Scientist: The target is a nuclear transport factor 2 family protein from Mucispirillum. Its site combines helices, strands and loops, with aromatic, aliphatic and charged side chains.

The target sequence is: MIKAENILQKRIEYFKNKEYEKIYDIYSLESEFRRYFENKEIYKKHFEKLIDTLVPESVEIYKVLYNNERAEILFLEKLRDLKEDKLINCYSKSYLVLENGSWKILKEIRESTLNKGV

The starting nanobody is: EVQLQASGGGFVQPGGSLRLSCAASGSTSSLYGIGWFRQAPGKEREFVSAIIDIYPVYSYYADSVKGRFTISRDNSKNTVYLQMNSLRAEDTATYYCAPTSPKKRYSEYAYWGQGTQVTVSS

This is the structural model for those sequences.
């Protein structure tokens, strides 16, 4: 079975390779992500018009909890602000669900801190 | 059920700067996008900028403000800022903040509150 935390590293790889539709596919059909972005083409086109975005660089997993077909992951994601050339620490918790044999992100609580640095 | 309160407006000469704040309170659990809008007397309300905190985190700007305005959000996600630099007379308007989403046109938010006045004049 593929570990749930591998999704977070894949998400960074997909972003770096501009595979935005693959990012869309790692989110649960019931997630706020899917409600916010109605389809993967809307999500992909979003990046074609952006001037300012944070670029994910790395993820550090602190804790993973499995309970049946659910998982919770506590992690730090470091994001590059290209405009100011600064790393931003984004301390996060993701809730994942197993859907059709694949781990999907159902919900993610995220914080970013410009003042905490690298 | 979420309440958004804009503040920080004022009077400034052309070329000056102001920073607006949008404080969120109430039921904020699903508030991922906040946008700034403005309305000059006799004109329709227009989009200015939005910040969306759904992976990764990104910002939008109207063409008329790109390079002059910067939107940001603090750690708590309770306050969004609009830093306005190189202000021009045509930036004079009442500025409002409101929730945003890809499914809803920004101009269709039903309850806008009072807003904050920005006046750019010699």
């Amino acid at each position: 079975m593929i570990k749930a935390e591998n999704i977070l590293q894949k998400r960074i790889e997909y972003f770096k390779n501009k595979e935005y539709e693959k990012i869309y596919d790692i989110y649960s059909l019931e997630s706020e992500f899917r409600r916010y972005f109605e389809n993967k083409e809307i999500y992909k086109k979003h990046f074609e018009k952006l001037i300012d975005t944070l670029v994910p660089e790395s993820v550090e997993i602190y804790k993973v909890l499995y309970n049946n077909e659910r998982a919770e992951i506590l992690f730090l994601e470091k994001l590059r602000d290209l405009k100011e050339d600064k790393l931003i620490n984004c301390y996060s918790k993701s809730y994942l669900v197993l859907e059709n044999g694949s781990w999907k992100i159902l919900k993610e609580i995220r914080e970013s801190t410009l003042n905490k640095g690298v | 059920e979420v309440q958004l309160q804009a503040s920080g407006g004022g009077f400034v000469q052309p070329g000056g700067s102001l920073r607006l704040s949008c404080a969120a309170s109430g039921s904020t659990s699903s508030l991922y996008g906040i946008g700034w809008f403005r309305q000059a007397p006799g004109k329709e309300r227009e989009f200015v900028s939005a910040i969306i905190d759904i992976y990764p985190v990104y910002s939008y700007y109207a063409d008329s403000v790109k390079g002059r305005f910067t939107i940001s959000r603090d750690n708590s996600k309770n306050t969004v800022y609009l830093q306005m630099n190189s202000l021009r007379a045509e930036d004079t308007a009442t500025y409002y903040c409101a929730p945003t989403s890809p499914k809803k046109r920004y101009s269709e938010y039903a309850y806008w509150g009072q807003g904050t006045q920005v006046t750019v004049s010699s």

Colleague: Every structure and outcome we discuss is a computed prediction, not a measurement. Numbering runs sequentially along each chain, without an antibody scheme. Substitutions are always in the binder, and each variant is built on and compared with the best design so far, the incumbent.

Scientist: If we make Ile54Phe/Val57Pro in CDR2, do we lose affinity?

Colleague: No, we gain predicted affinity, and this becomes the incumbent. Phe54 keeps isoleucine's contacts with the target's aromatic Phe33, Tyr36 and Phe37, adds Glu32, and hydrogen-bonds through its backbone to target Arg110. Pro57 retains valine's contact with target Leu54 and also reaches Arg110. A ring plausibly suits that aromatic patch, but either substitution could be responsible.

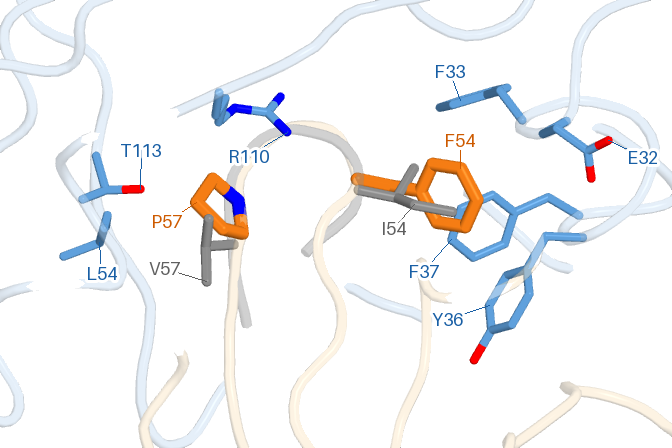
Ile54Phe/Val57Pro, with old side chains gray, new ones orange, and target residues including Phe33, Tyr36, Phe37 and Arg110 blue. Each close-up shows one of several predicted models, with close polar atoms joined by dashes; a bond that most other predictions lack is treated as absent in the text.

Scientist: Does Tyr32Trp/Gly33Ala/Thr100Ile undermine what the incumbent does well?

Colleague: No, it is predicted to build on it, and all three carry forward. In CDR1, Trp32 stays against target Glu32, while Ala33 rests on target Tyr36, which glycine only grazes. In CDR3, Ile100 gives up threonine's hydrogen bond to that tyrosine. Added packing may outweigh this and the backbone hydrogen bonds lost elsewhere.

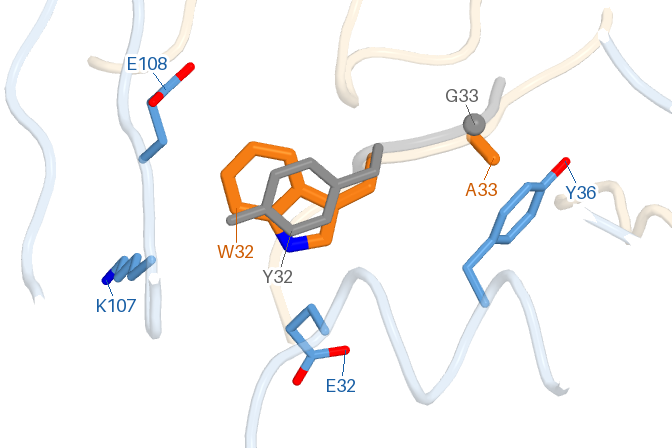
Tyr32Trp/Gly33Ala beside target Glu32, Tyr36 and Lys107.

Scientist: Would Pro56Ser/Pro57Glu/Lys103His bind any differently from the incumbent?

Colleague: Yes, far more weakly in the prediction. In the incumbent, binder Pro56 lies against target Phe15 and Phe47, Pro57 meets target Arg110, and Lys103 forms a salt bridge with target Glu38. Removing both prolines may loosen CDR2, but there is no reliable pose to inspect.

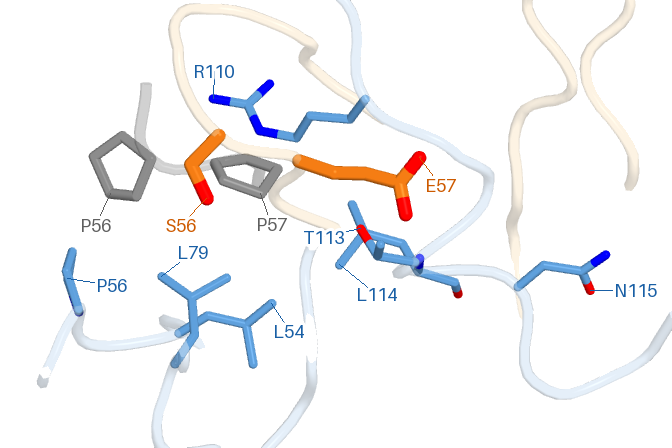
Pro56Ser/Pro57Glu laid onto the incumbent's pose, near target Leu54, Leu79 and Arg110.

Scientist: If we make Pro56Ser/Ser59Arg, do we lose affinity?

Colleague: Yes, predicted affinity falls sharply. Ser56 trades proline's nonpolar packing for a hydrogen bond to the backbone of target Leu54, and Arg59 turns a glancing contact with target Asp52 into a salt bridge. The binder shifts, losing Phe54's bond to target Arg110. The new polar contacts apparently cannot compensate.

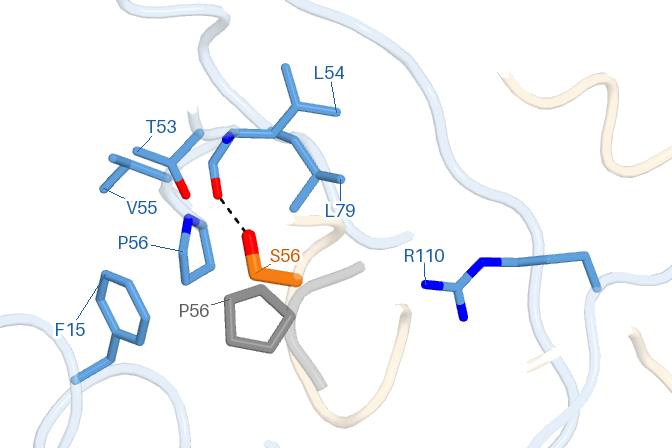
Pro56Ser among target Phe15, Leu54 and Leu79.

Scientist: Does Tyr55Ala/Pro56Ser/Ser59Tyr undermine the incumbent's binding?

Colleague: Yes, severely, as modelled, and its placement is uncertain. The incumbent's Tyr55 lies against target Arg11 and hydrogen-bonds to target Glu77. Alanine has neither ring nor hydroxyl, though the accompanying substitutions prevent us from blaming it alone.

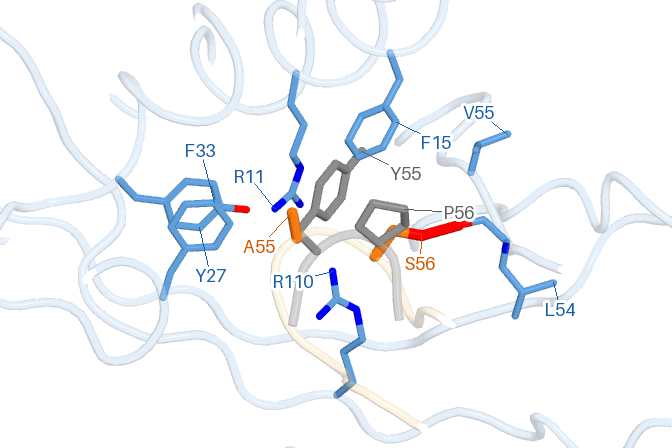
Tyr55Ala/Pro56Ser with target Arg11, Phe15 and Tyr27.

Scientist: Would Pro102Tyr/Lys103His in CDR3 change how strongly it binds?

Colleague: No, predicted binding is essentially the same, so the incumbent stays. Tyr102 keeps proline's contacts with target Tyr36 and Ile42, adding Phe37 and a hydrogen bond to His46. His103 replaces the salt bridge to target Glu38 with a hydrogen bond. Gains and losses may cancel.

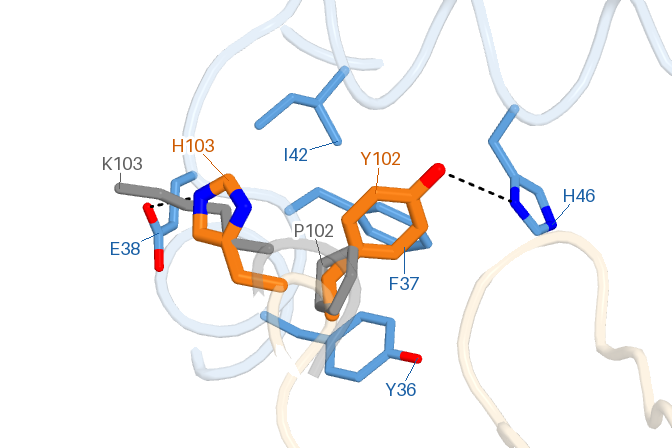
Pro102Tyr/Lys103His beside target Tyr36, Glu38, Ile42 and His46.

Scientist: If we make Asp53Ser/Pro56Leu, do we lose affinity?

Colleague: Yes, computed affinity drops steeply. Ser53 loses aspartate's salt bridge to target Arg110, and Phe54's bond to that arginine goes too. Leu56 still touches target Phe15 but exchanges Phe47 for Leu79. The missing charge, the loss of proline's rigidity, or both could matter.

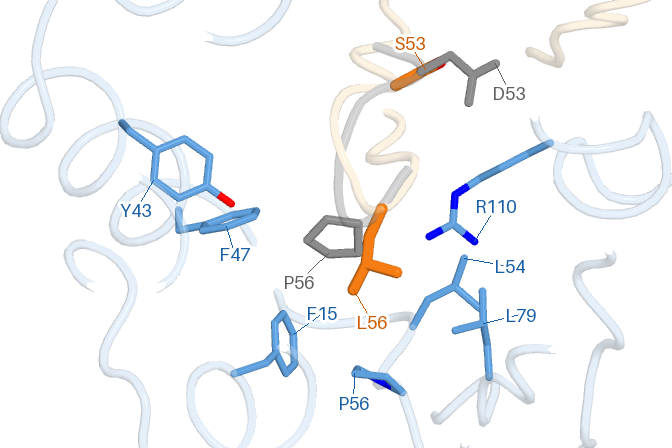
Asp53Ser/Pro56Leu with target Phe15, Phe47, Leu79 and Arg110.

Scientist: Does Ile51Phe/Tyr55His/Pro57Met undermine what the incumbent achieves?

Colleague: Yes, it is predicted to undermine it badly. His55 keeps tyrosine's hydrogen bond to target Glu77 but loses the backbone bond to target Tyr43. Met57 still meets target Arg110, although Phe54's bond there disappears, and Phe51 loses isoleucine's contact with target Leu114. The loop may be seated less well.

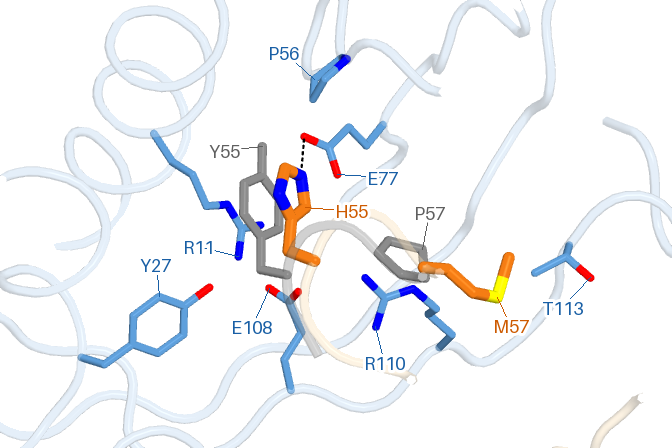
Tyr55His/Pro57Met near target Arg11, Glu77 and Arg110.

Scientist: Would Ile52Val/Tyr55Phe/Ser101Gln bind any differently?

Colleague: Yes, it is expected to bind more weakly. Val52 stays on target Tyr36, while Gln101 loses serine's faint contact there, and the pose moves. Phe55 touches more nonpolar residues but lacks the hydroxyl to bond with target Glu77, which may contribute to the decline.

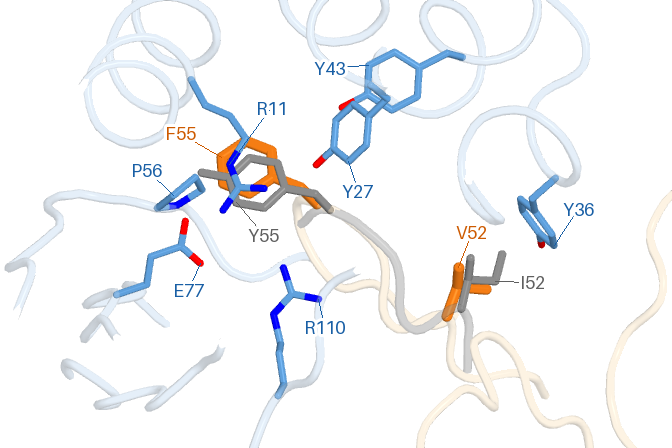
Ile52Val/Tyr55Phe with target Arg11, Tyr36, Tyr43 and Glu77.

Scientist: If we make Phe54Ser/Pro56Leu, does affinity suffer?

Colleague: Yes, predicted affinity falls a long way, and no dependable complex emerges. Serine removes the ring that lies against target Phe33, Tyr36 and Phe37, while leucine frees the backbone that proline constrains. Either could be costly.

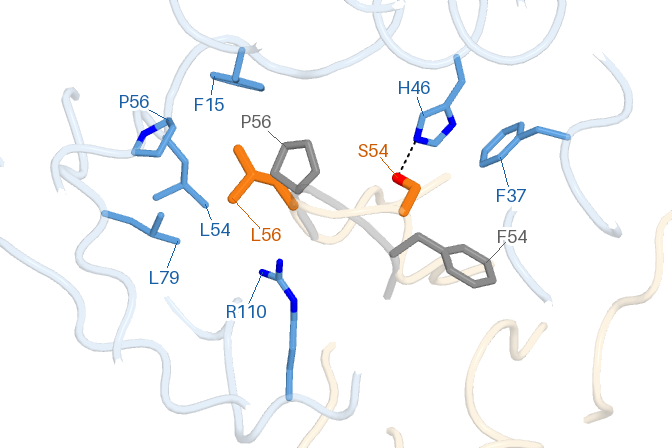
Phe54Ser/Pro56Leu near target Phe15, Phe37 and Arg110.

Scientist: Does Phe54Met/Tyr55Phe/Pro56Leu undermine the incumbent's hold?

Colleague: Yes, the modelled hold is far weaker, with the binder's position unresolved. All three replacements are hydrophobic, so I infer that greasiness alone cannot reproduce the incumbent's fit against the target's aromatic residues and Glu77.

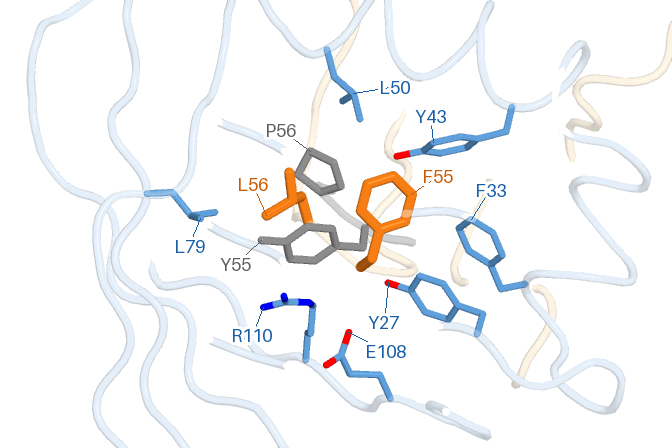
Tyr55Phe/Pro56Leu among target Tyr27, Phe33, Tyr43 and Leu79.

Scientist: Would Pro57Phe/Ile100Val bind any differently?

Colleague: No, essentially no differently by prediction, and we keep the incumbent. Phe57 retains proline's contact with target Arg110 and adds Glu108. Val100 makes a backbone hydrogen bond with target Tyr36, which isoleucine only brushes. The pose shifts and Asp53 loses its salt bridge to target Arg110, so that bridge appears replaceable.

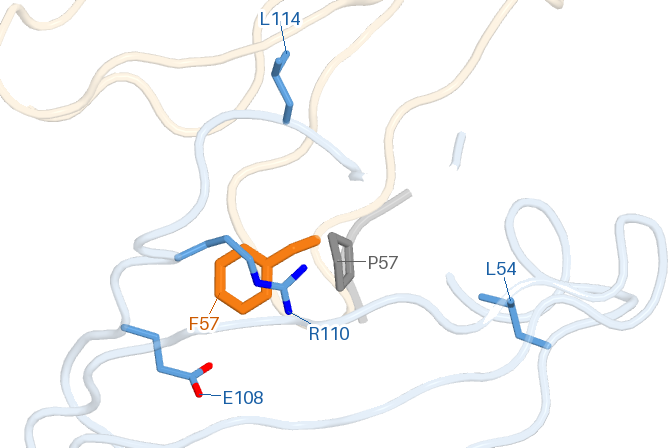
Pro57Phe beside target Glu108 and Arg110.

Scientist: If we make Ile52Met/Tyr55Thr/Lys103Tyr, do we lose affinity?

Colleague: Yes, the predicted loss is large, and the new contacts cannot be assigned with confidence. Threonine is probably too short to reach target Glu77 as Tyr55 does, and Tyr103 lacks lysine's charge for target Glu38. Met52 also alters a side chain that meets target Tyr36.

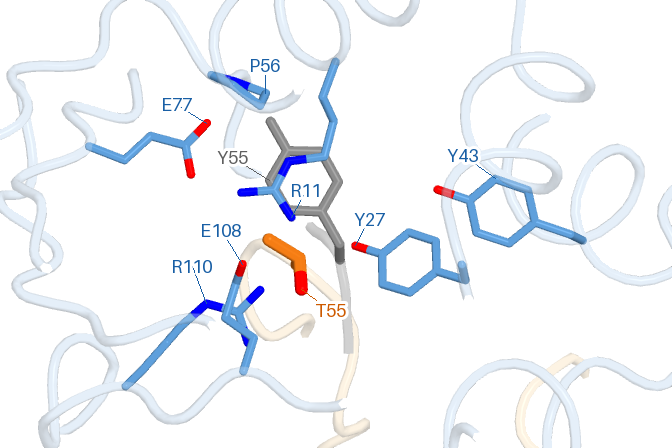
Tyr55Thr laid onto the incumbent's pose, near target Arg11, Tyr43 and Glu77.

Scientist: Does Pro57Ala/Ile100Gly undermine what the incumbent does well?

Colleague: Yes, computed binding is much weaker. Ala57 loses proline's contact with target Arg110, the binder shifts, and Phe54's bond to that arginine breaks. Gly100 gains a backbone hydrogen bond with target Tyr36, but smaller, more flexible residues may support the loops poorly.

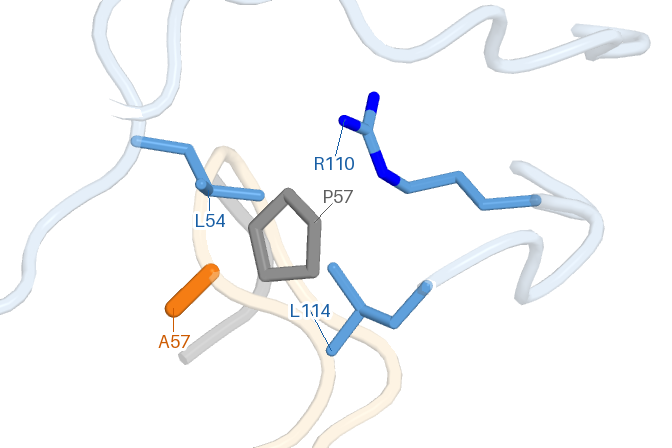
Pro57Ala with target Leu54, Arg110 and Leu114.

Scientist: Would Ser29Phe/Ser101Thr/Arg105Lys bind any differently?

Colleague: Yes, more strongly in the prediction, making it the new incumbent. Binder positions 29 and 105 have no persistent target contact before or after, and Thr101, like serine, only skims target Tyr36. Binder Tyr55 picks up target Phe15 and Ile23 while other contacts disappear, so the contacts don't clearly explain the gain.

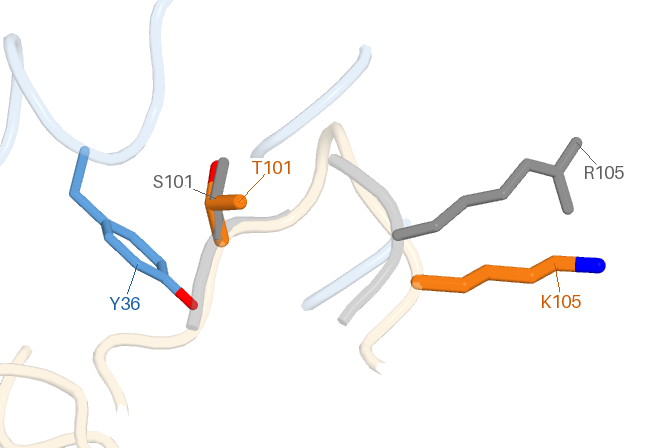
Ser101Thr/Arg105Lys with target Tyr36.

Scientist: If we make Ile52Ala/Phe54Tyr/Pro102Gly, do we lose affinity?

Colleague: Yes, predicted affinity plunges, and the binder cannot be placed reliably, so the incumbent stands. Its Ile52 rests on target Tyr36 and His46, and its Pro102 on target Tyr36 and Ile42. Alanine and glycine would probably give up much of that packing, and Tyr54's added hydroxyl may fit poorly in the target's aromatic patch, but we cannot separate these effects.

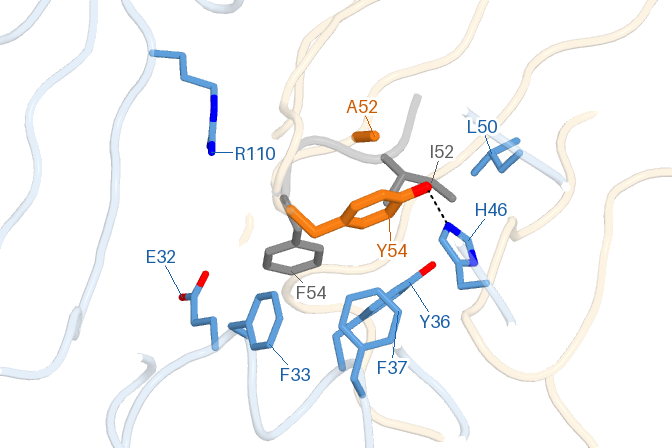
Ile52Ala/Phe54Tyr with target Phe33, Tyr36, Phe37 and His46.

Scientist: Which design comes out best overall?

Colleague: The one carrying Ser29Phe/Tyr32Trp/Gly33Ala/Ile54Phe/Val57Pro/Thr100Ile/Ser101Thr/Arg105Lys. It is predicted to bind far better than the start, with moderate confidence in its interface.

Its sequence is: EVQLQASGGGFVQPGGSLRLSCAASGSTFSLWAIGWFRQAPGKEREFVSAIIDFYPPYSYYADSVKGRFTISRDNSKNTVYLQMNSLRAEDTATYYCAPITPKKKYSEYAYWGQGTQVTVSS

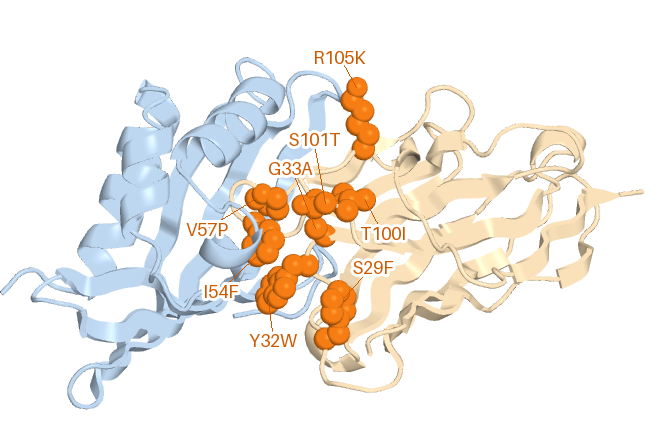
The final complex, with the target pale blue, the binder pale orange, and side chains that differ from the start as orange spheres.

Scientist: What does this target want from a binder?

Colleague: The predictions favor an interface centered on CDR2: Phe54's ring against target Phe33, Tyr36 and Phe37; Tyr55's ring and hydroxyl for target Arg11 and Glu77; and a compact, rigid Pro56 against target Phe15 and Phe47. They also favor engaging target Arg110, through the binder's acidic Asp53, the backbone of Phe54, and proline or phenylalanine at 57.

Around that core, binder Trp32 meets target Glu32 and Lys107, while the binder's nonpolar Ala33, Ile52 and Pro102 gather on target Tyr36. Binder Lys103 pairs with target Glu38, although Pro102Tyr/Lys103His is tolerated.

The predictions disfavor replacing the binder's Phe54, Tyr55 or Pro56, or shrinking positions 57 and 100 together. Every variant doing so fares worse, but each carries several substitutions, so the cost of any single one remains an inference.